The target is a putative alpha/beta hydrolase from Hahella, or possibly one domain of it: MWRVIFSHGRDSGPWGGKIQYLSDIAGRLGFSITSVDYRGMPDPDERAEHLLKHLPDDERLILVGSSMGAYVSLKVSKEHPVEGLFLLAPAIGLPGYADPWLEPSAPHTEVVHGWRDHLIEPQNVLKWGSQHRCTLHFVDDNHRLLISLPQIGGWFEDFLTARLRDVENRLQATCYSAAKAYY

The starting design is a 73-residue minibinder: MTKSEKQKALSRLRRILMARGATLEIQFDNDKGEVEVRLENSKDSGPIVPQVEEILGALFPDMTSKIKISDER

Computed backbone of the complex, before any changes:
């Protein structure tokens, strides 16, 4: 029913420490897990096309992306409905990306960013997040967000739990309305 | 505010929060044009609330800010 899809950054792989940690949380909450292996695909738009071609048909999707993987997640969200985005140190405002200020398309977008991130300036994320009404977490960490990982795990668990509740509430409202209409 | 003034305000916010090990959660309320800010994982965030309010008011002058303090992890 539910699937979390992880997209790693430019120079990492599908089962780095952050993805292993967060996938463990999602698995314990009953989510199916996919972590896409983009190694050998240096172009972020090629990575997004790859993900689009391999999306499951009948599952509710949560996309989790780190750095370049956040851009991939944002791009896919504009082409395919997702229930939420959880973005780590997203690649926002970088020259060389086709859409450096790409907007999210999801009921809820949550972002974690480090104050000491020298690749992606915190100002870019603050500006972009305010324009797109994201939930933003700024922590005392660098681009890798490894020191903050336990805290990020707590936010991720809360985020996933909220997505389950939100969909459950929508289904109950739809069921009530349909039953009322037939009687 | 100029770009330079905004950068100084952001740097001041960073310094205040990092001195207390506080994290900043910002959530935008689409319905009311409000920005809700939570200071998390801080031993003592009460004394910095007026400074955080001042800085956020300068950074988001078109929004009404609400500040909450949390003793969460």
């Amino acid at each position: 029913m539910w699937r979390v899809i992880f997209s790693h950054g430019r120079d990492s792989g599908p089962w780095g420490g952050k993805i292993q940690y967060l996938s463990d949380i999602a698995g314990r909450l009953g989510f199916s897990i996919t972590s896409v292996d983009y190694r050998g695909m240096p172009d972020p738009d090629e990575r997004a096309e790859h993900l689009l071609k391999h999306l499951p048909d009948d599952e509710r999707l949560i996309l989790v992306g780190s750095s370049m993987g956040a851009y991939v997640s944002l791009k896919v969200s504009k082409e395919h409905p997702v229930e939420g985005l959880f973005l780590l140190a997203p690649a926002i405002g970088l020259p060389g990306y086709a859409d450096p200020w790409l907007e999210p398309s999801a009921p809820h977008t949550e972002v974690v960013h480090g104050w000491r991130d020298h690749l992606i300036e915190p100002q870019n994320v603050l500006k972009w997040g305010s324009q797109h009404r994201c939930t933003l977490h700024f922590v005392d960490d660098n681009h890798r967000l490894l020191i903050s990982l336990p805290q990020i795990g707590g936010w991720f668990e809360d985020f996933l739990t909220a997505r389950l509740r939100d969909v459950e509430n929508r289904l109950q409202a739809t069921c009530y309305s349909a039953a009322k209409a037939y009687y | 505010m100029t770009k330079s003034e905004k950068q100084k305000a952001l740097s001041r916010l960073r310094r205040i929060l990092m001195a207390r090990g506080a994290t900043l959660e910002i959530q935008f309320d689409n319905d009311k044009g409000e920005v809700e800010v939570r200071l998390e994982n801080s031993k003592d965030s009460g004394p910095i609330v007026p400074q955080v309010e001042e800085i956020l008011g300068a950074l988001f002058p078109d929004m009404t800010s609400k500040i909450k303090i949390s003793d969460e992890r």

The site is an exposed strand of the target, C134 to V139, with neighbouring loops and helices. The binder's first strand pairs with it through backbone hydrogen bonds, L24 to target F138 and I26 to target L136, while its first helix lies over target W115, Q123 and L126. Residues numbered above 100 always belong to the target.

All structures and binding effects here are computed, and none has been measured. Each variant is built on the best design so far, the incumbent, and compared with it.

## I26W and F28D

The variant with I26W and F28D has far lower predicted affinity than the starting design. I26 pairs with target L136 and F28 rests against S130 and R133, but the variant has no reliable pose. A bulky indole and a carboxylate may each disrupt this hydrophobic face of the strand.

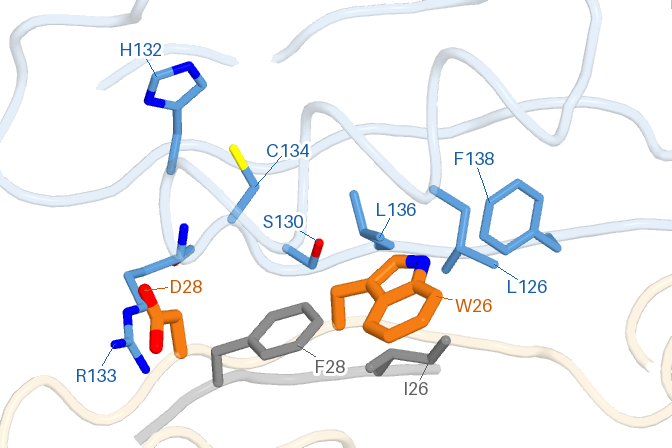
I26W and F28D laid onto the earlier pose near target S130, R133 and L136, with old side chains gray, new ones orange and target residues blue. Dashes in these pictures mark polar contacts in a single prediction; the discussion ignores those that don't recur across predictions.

## L13I and L17V

Given L13I and L17V, the variant is expected to bind about as well as the incumbent. Both leucines only graze target W115. V17 now packs against it, I13 makes no lasting contact, and gains elsewhere, including an R14 salt bridge to target E121, come with losses. The incumbent stays.

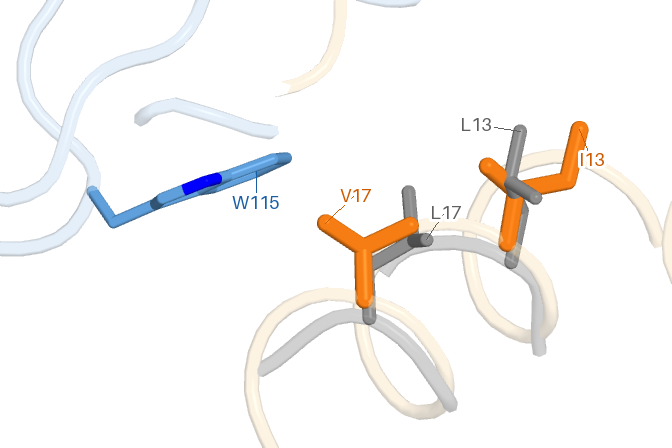
L13I and L17V beside target W115, with the old binder laid onto the new pose.

## G21K

Against the target, the G21K variant is predicted to outperform the incumbent, and it takes over. Neither residue in this loop position steadily touches the target, so any effect is probably indirect. Farther along, F28 gains a backbone hydrogen bond to target C134, extending the strand pairing, while N30 loses its bond to R133.

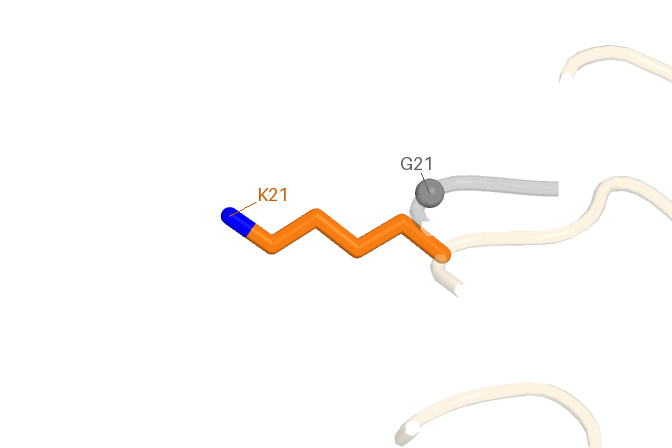
G21K, with no target residue near enough to draw.

## R14H and Q27R

With R14H and Q27R, the complex is expected to form more readily, and both are carried forward. H14 still packs on target W115 but lacks the arginine's hydrogen bond to its backbone. R27 lies against target T135, as the glutamine did. These contacts do not explain the gain.

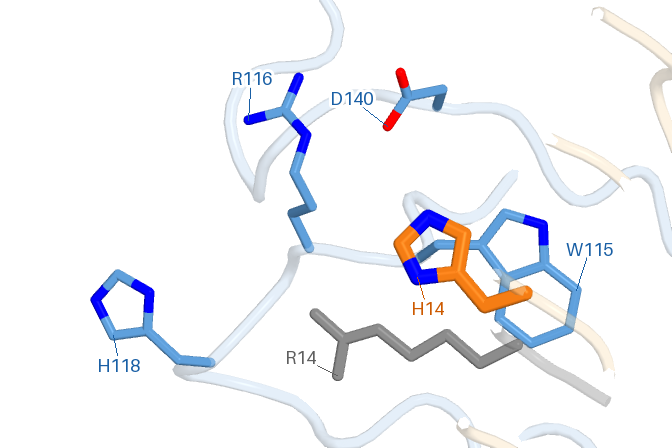
R14H among target W115, R116, H118 and D140.

## R27Q and N30W

After R27Q and N30W, predicted affinity is far lower. Position 27 keeps its contact with target T135. W30 covers the same stretch as the asparagine, S130 to H132, but loses the hydrogen bonds to the backbone of Q131 and H132. That may matter, although the return to Q27 could also contribute.

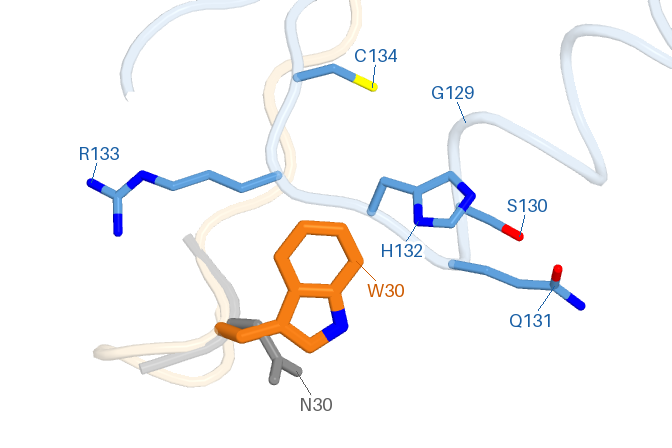
N30W beside target S130, Q131 and H132, with the old binder laid onto the new pose.

## L17G and N30H

The variant with L17G and N30H has higher predicted affinity and becomes the incumbent. Glycine gives up most of the leucine's packing on target W115, and H14 gains a hydrogen bond to that residue's backbone, perhaps because the helix can settle closer. H30 trades the asparagine's bonds for one to the backbone of target S130. Either substitution could account for the gain.

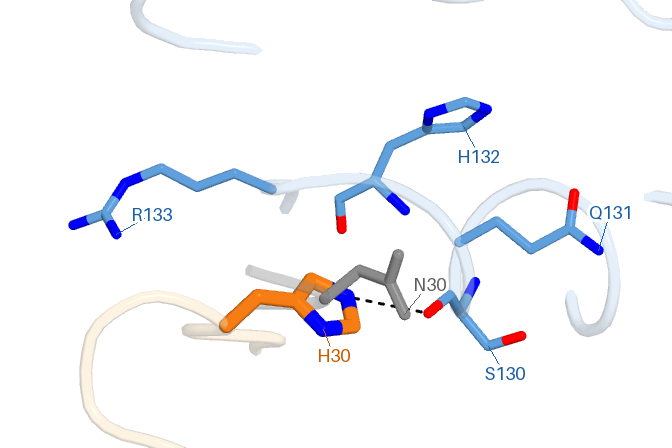
N30H beside target S130, Q131, H132 and R133.

## Q7I and I26E

Given Q7I and I26E, the variant is expected to fall far short of the incumbent, and no dependable pose emerges. Q7 only brushes target Q123, whereas I26 pairs with L136 and packs on F138. A charge forced into that nonpolar setting is the likelier cause.

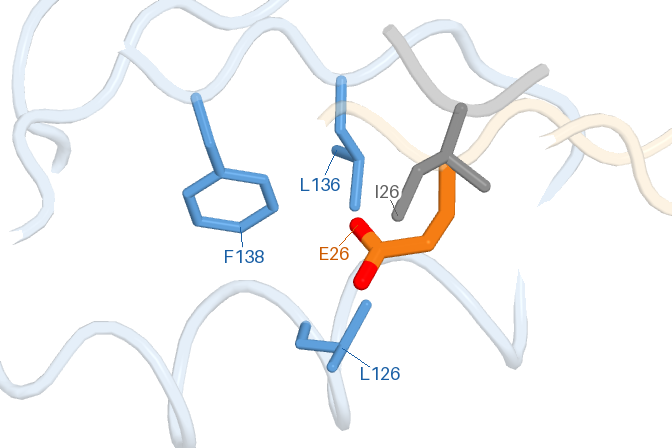
I26E laid onto the earlier pose near target L126, L136 and F138.

## K3E and R20N

The variant carrying K3E and R20N is predicted to perform better, and both are kept. K3 has no steady partner, but E3 forms a salt bridge with target K127, plausibly replacing repulsion with attraction. Position 20 stays clear of the target before and after. Nearby, the backbone of G17 gains a hydrogen bond to target W115.

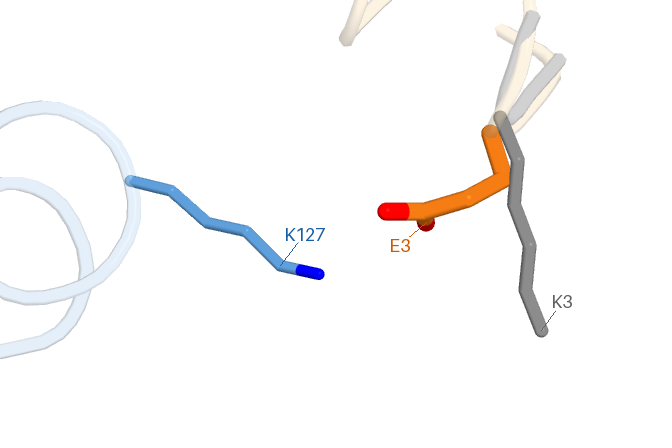
K3E beside target K127.

## R27V and H30T

With R27V and H30T, the complex is expected to form less readily. V27 packs on target T135, which the arginine now only skims. T30 keeps contact with target H132 but loses Q131 and the hydrogen bond to the S130 backbone, possibly for lack of reach. Arginine is again removed alongside a change at 30, so the two effects remain entangled.

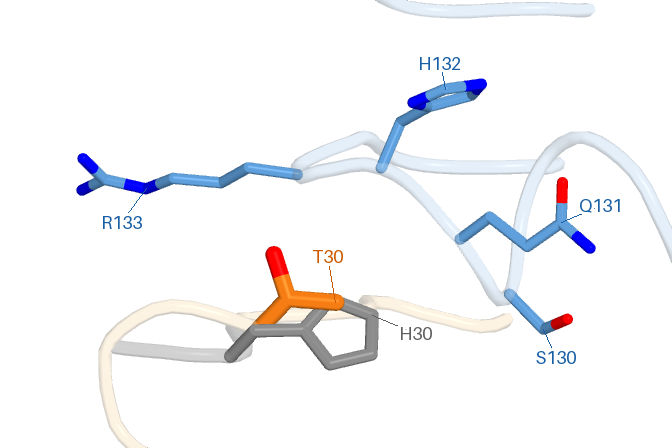
H30T beside target S130, Q131 and H132.

## Q7E

After Q7E, predicted affinity is about the same, and the incumbent stays. The glutamate turns a glancing contact with target K127 into a salt bridge. E3 already engages that lysine, so another acid may have little to add.

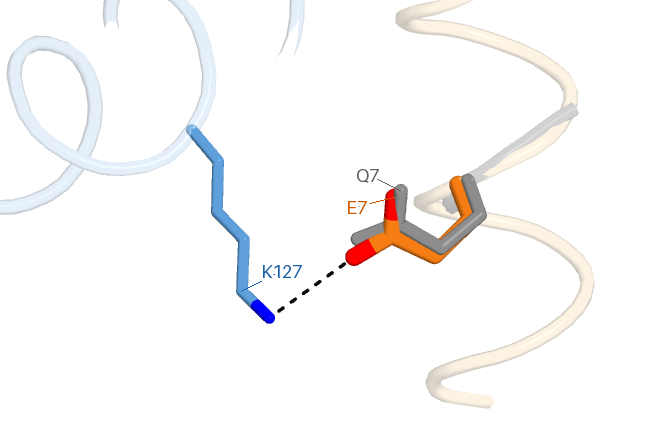
Q7E beside target K127.

## K8E

The K8E variant has a predicted affinity similar to the incumbent's and is not adopted. Neither side chain holds a contact with the target, which probably explains why reversing this charge matters so little.

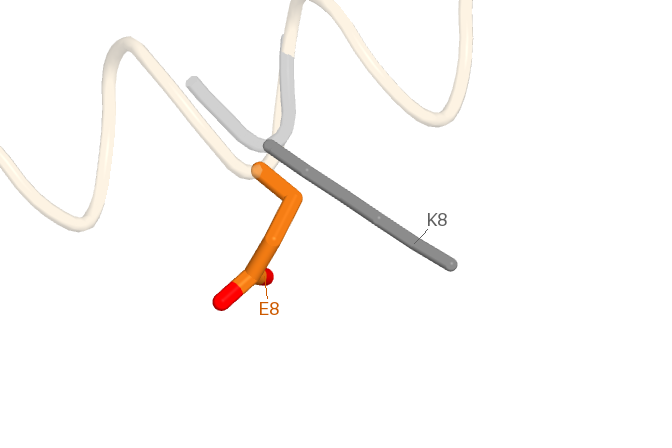
K8E, with no target residue within drawing range.

## K21S and L24H

Given K21S and L24H, the variant is expected to bind far more weakly. K21 by now rests against target D140, and serine hydrogen-bonds to it instead. H24 keeps the leucine's pairing with target F138 and contact with W115, but G17 loses its bond to W115 and L13 leaves L126. A polar ring at 24 may unseat the helix, though losing the lysine's charge could also hurt.

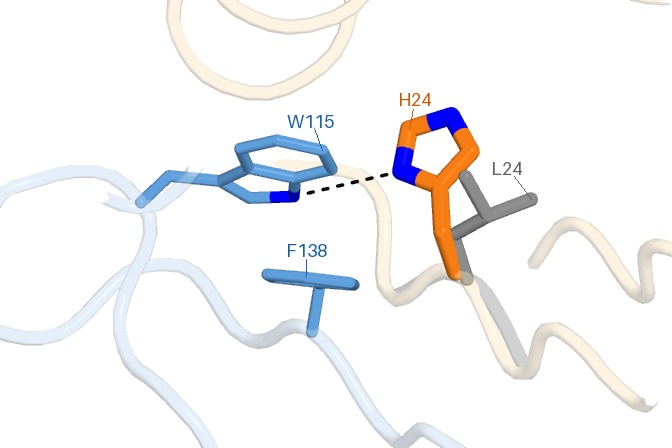
L24H beside target W115 and F138.

## G17Q and R73Q

The variant with G17Q and R73Q is predicted to perform far worse. Position 73 has no steady target contact either way. Q17 hydrogen-bonds to target W115 and the F138 backbone, yet H14 loses its bond to W115, L13 comes off L126, and L10 leaves K127. Fitting in the glutamine seems to shift the helix at a cost its bonds do not repay.

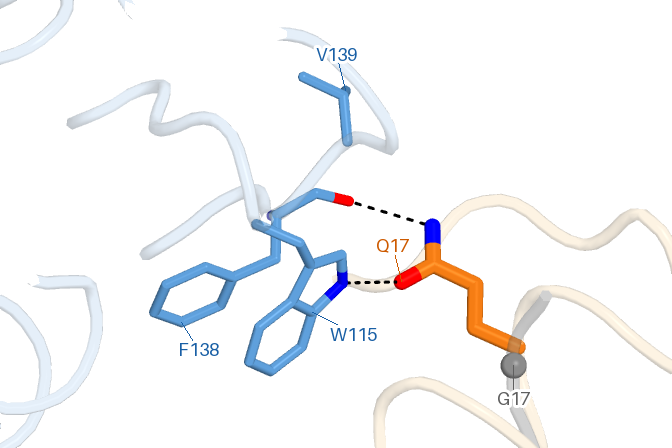
G17Q beside target W115, F138 and V139, with the old binder laid onto the new pose.

## M18K

With M18K, the complex is expected to form about as readily, so methionine stays. Lysine packs on target W115 and R116 just as methionine does, its long aliphatic stem presumably serving the same purpose.

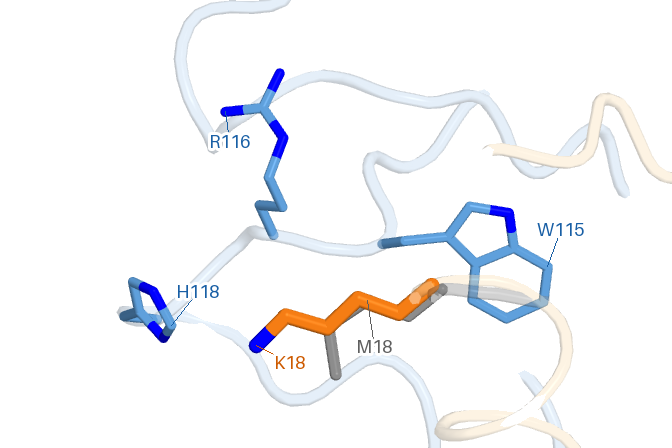
M18K beside target W115, R116 and H118.

## L13S and L24Y

After L13S and L24Y, predicted affinity drops sharply. Serine retains only a trace of the leucine's packing on target L126. Y24 preserves the pairing with target F138 and contact with W115, but G17 loses its bond to W115, as it does with histidine at 24. A ring may crowd this spot, and the shrunken side chain at 13 may share the blame.

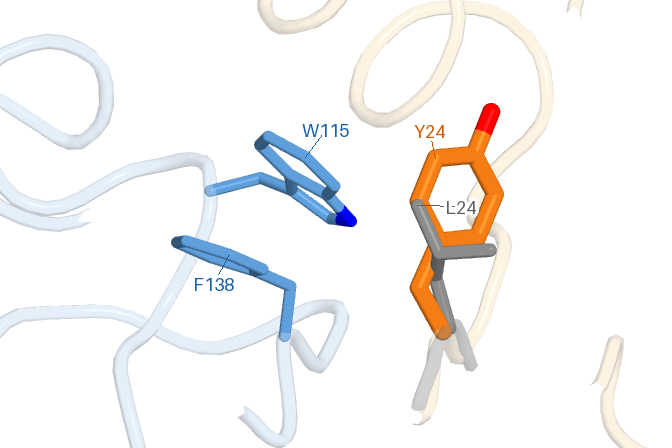
L24Y beside target W115 and F138.

## H14F and E40S

The variant with H14F and E40S has lower predicted affinity. By now H14 packs on target W115, P122 and Q123 and hydrogen-bonds to Q123 and the W115 backbone. Phenylalanine keeps the packing and reaches L126 but cannot make those bonds, and G17's bond to W115 also goes. S40 forfeits only a faint contact with target Q151, making position 14 the more probable cause.

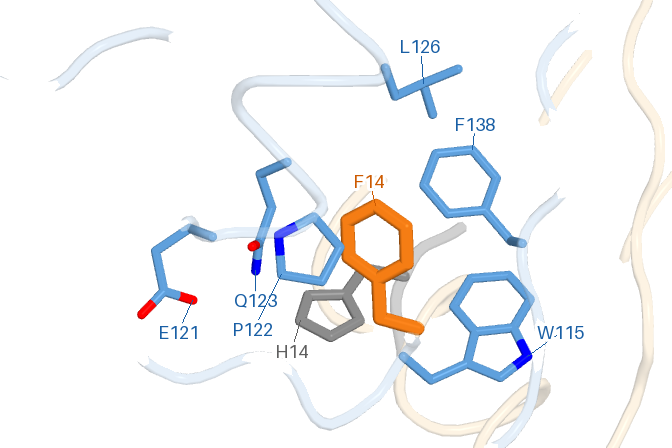
H14F among target W115, P122, Q123 and L126.

## The resulting design

The best design carries K3E, R14H, L17G, R20N, G21K, Q27R and N30H, and is predicted to bind far better than the start, with a confidently modelled interface: MTESEKQKALSRLHRIGMANKATLEIRFDHDKGEVEVRLENSKDSGPIVPQVEEILGALFPDMTSKIKISDER

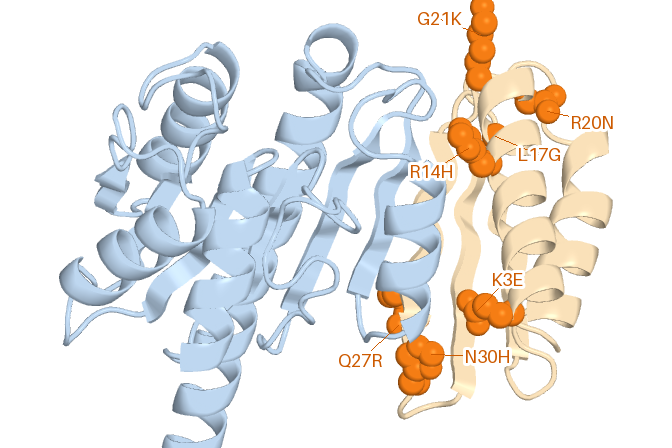
The final complex, with the target pale blue, the binder pale orange and side chains that differ from the start as orange spheres.

## What this target wants

The predictions favor a binder strand that pairs with target F138, L136 and C134 through positions 24, 26 and 28, with leucine, isoleucine and phenylalanine there. At its far end they favor a polar residue at 30, such as histidine, that can bond to the target's backbone. The preferred designs also carry K21 and R27, though their roles are less clear.

On the helix, the models favor close approach to target W115, with glycine at 17 and a hydrogen-bonding histidine at 14. Leucines at 10 and 13 cover target L126, and an acid at 3 meets K127. Positions 7, 8 and 18 tolerate the charges tried, without predicted benefit.

The predictions argue against charges at 26 or 28, tryptophan at 26 or 30, threonine at 30, rings at 24, serine at 13, phenylalanine at 14 and glutamine at 17. Each was tried alongside another substitution, so these individual preferences remain inferences.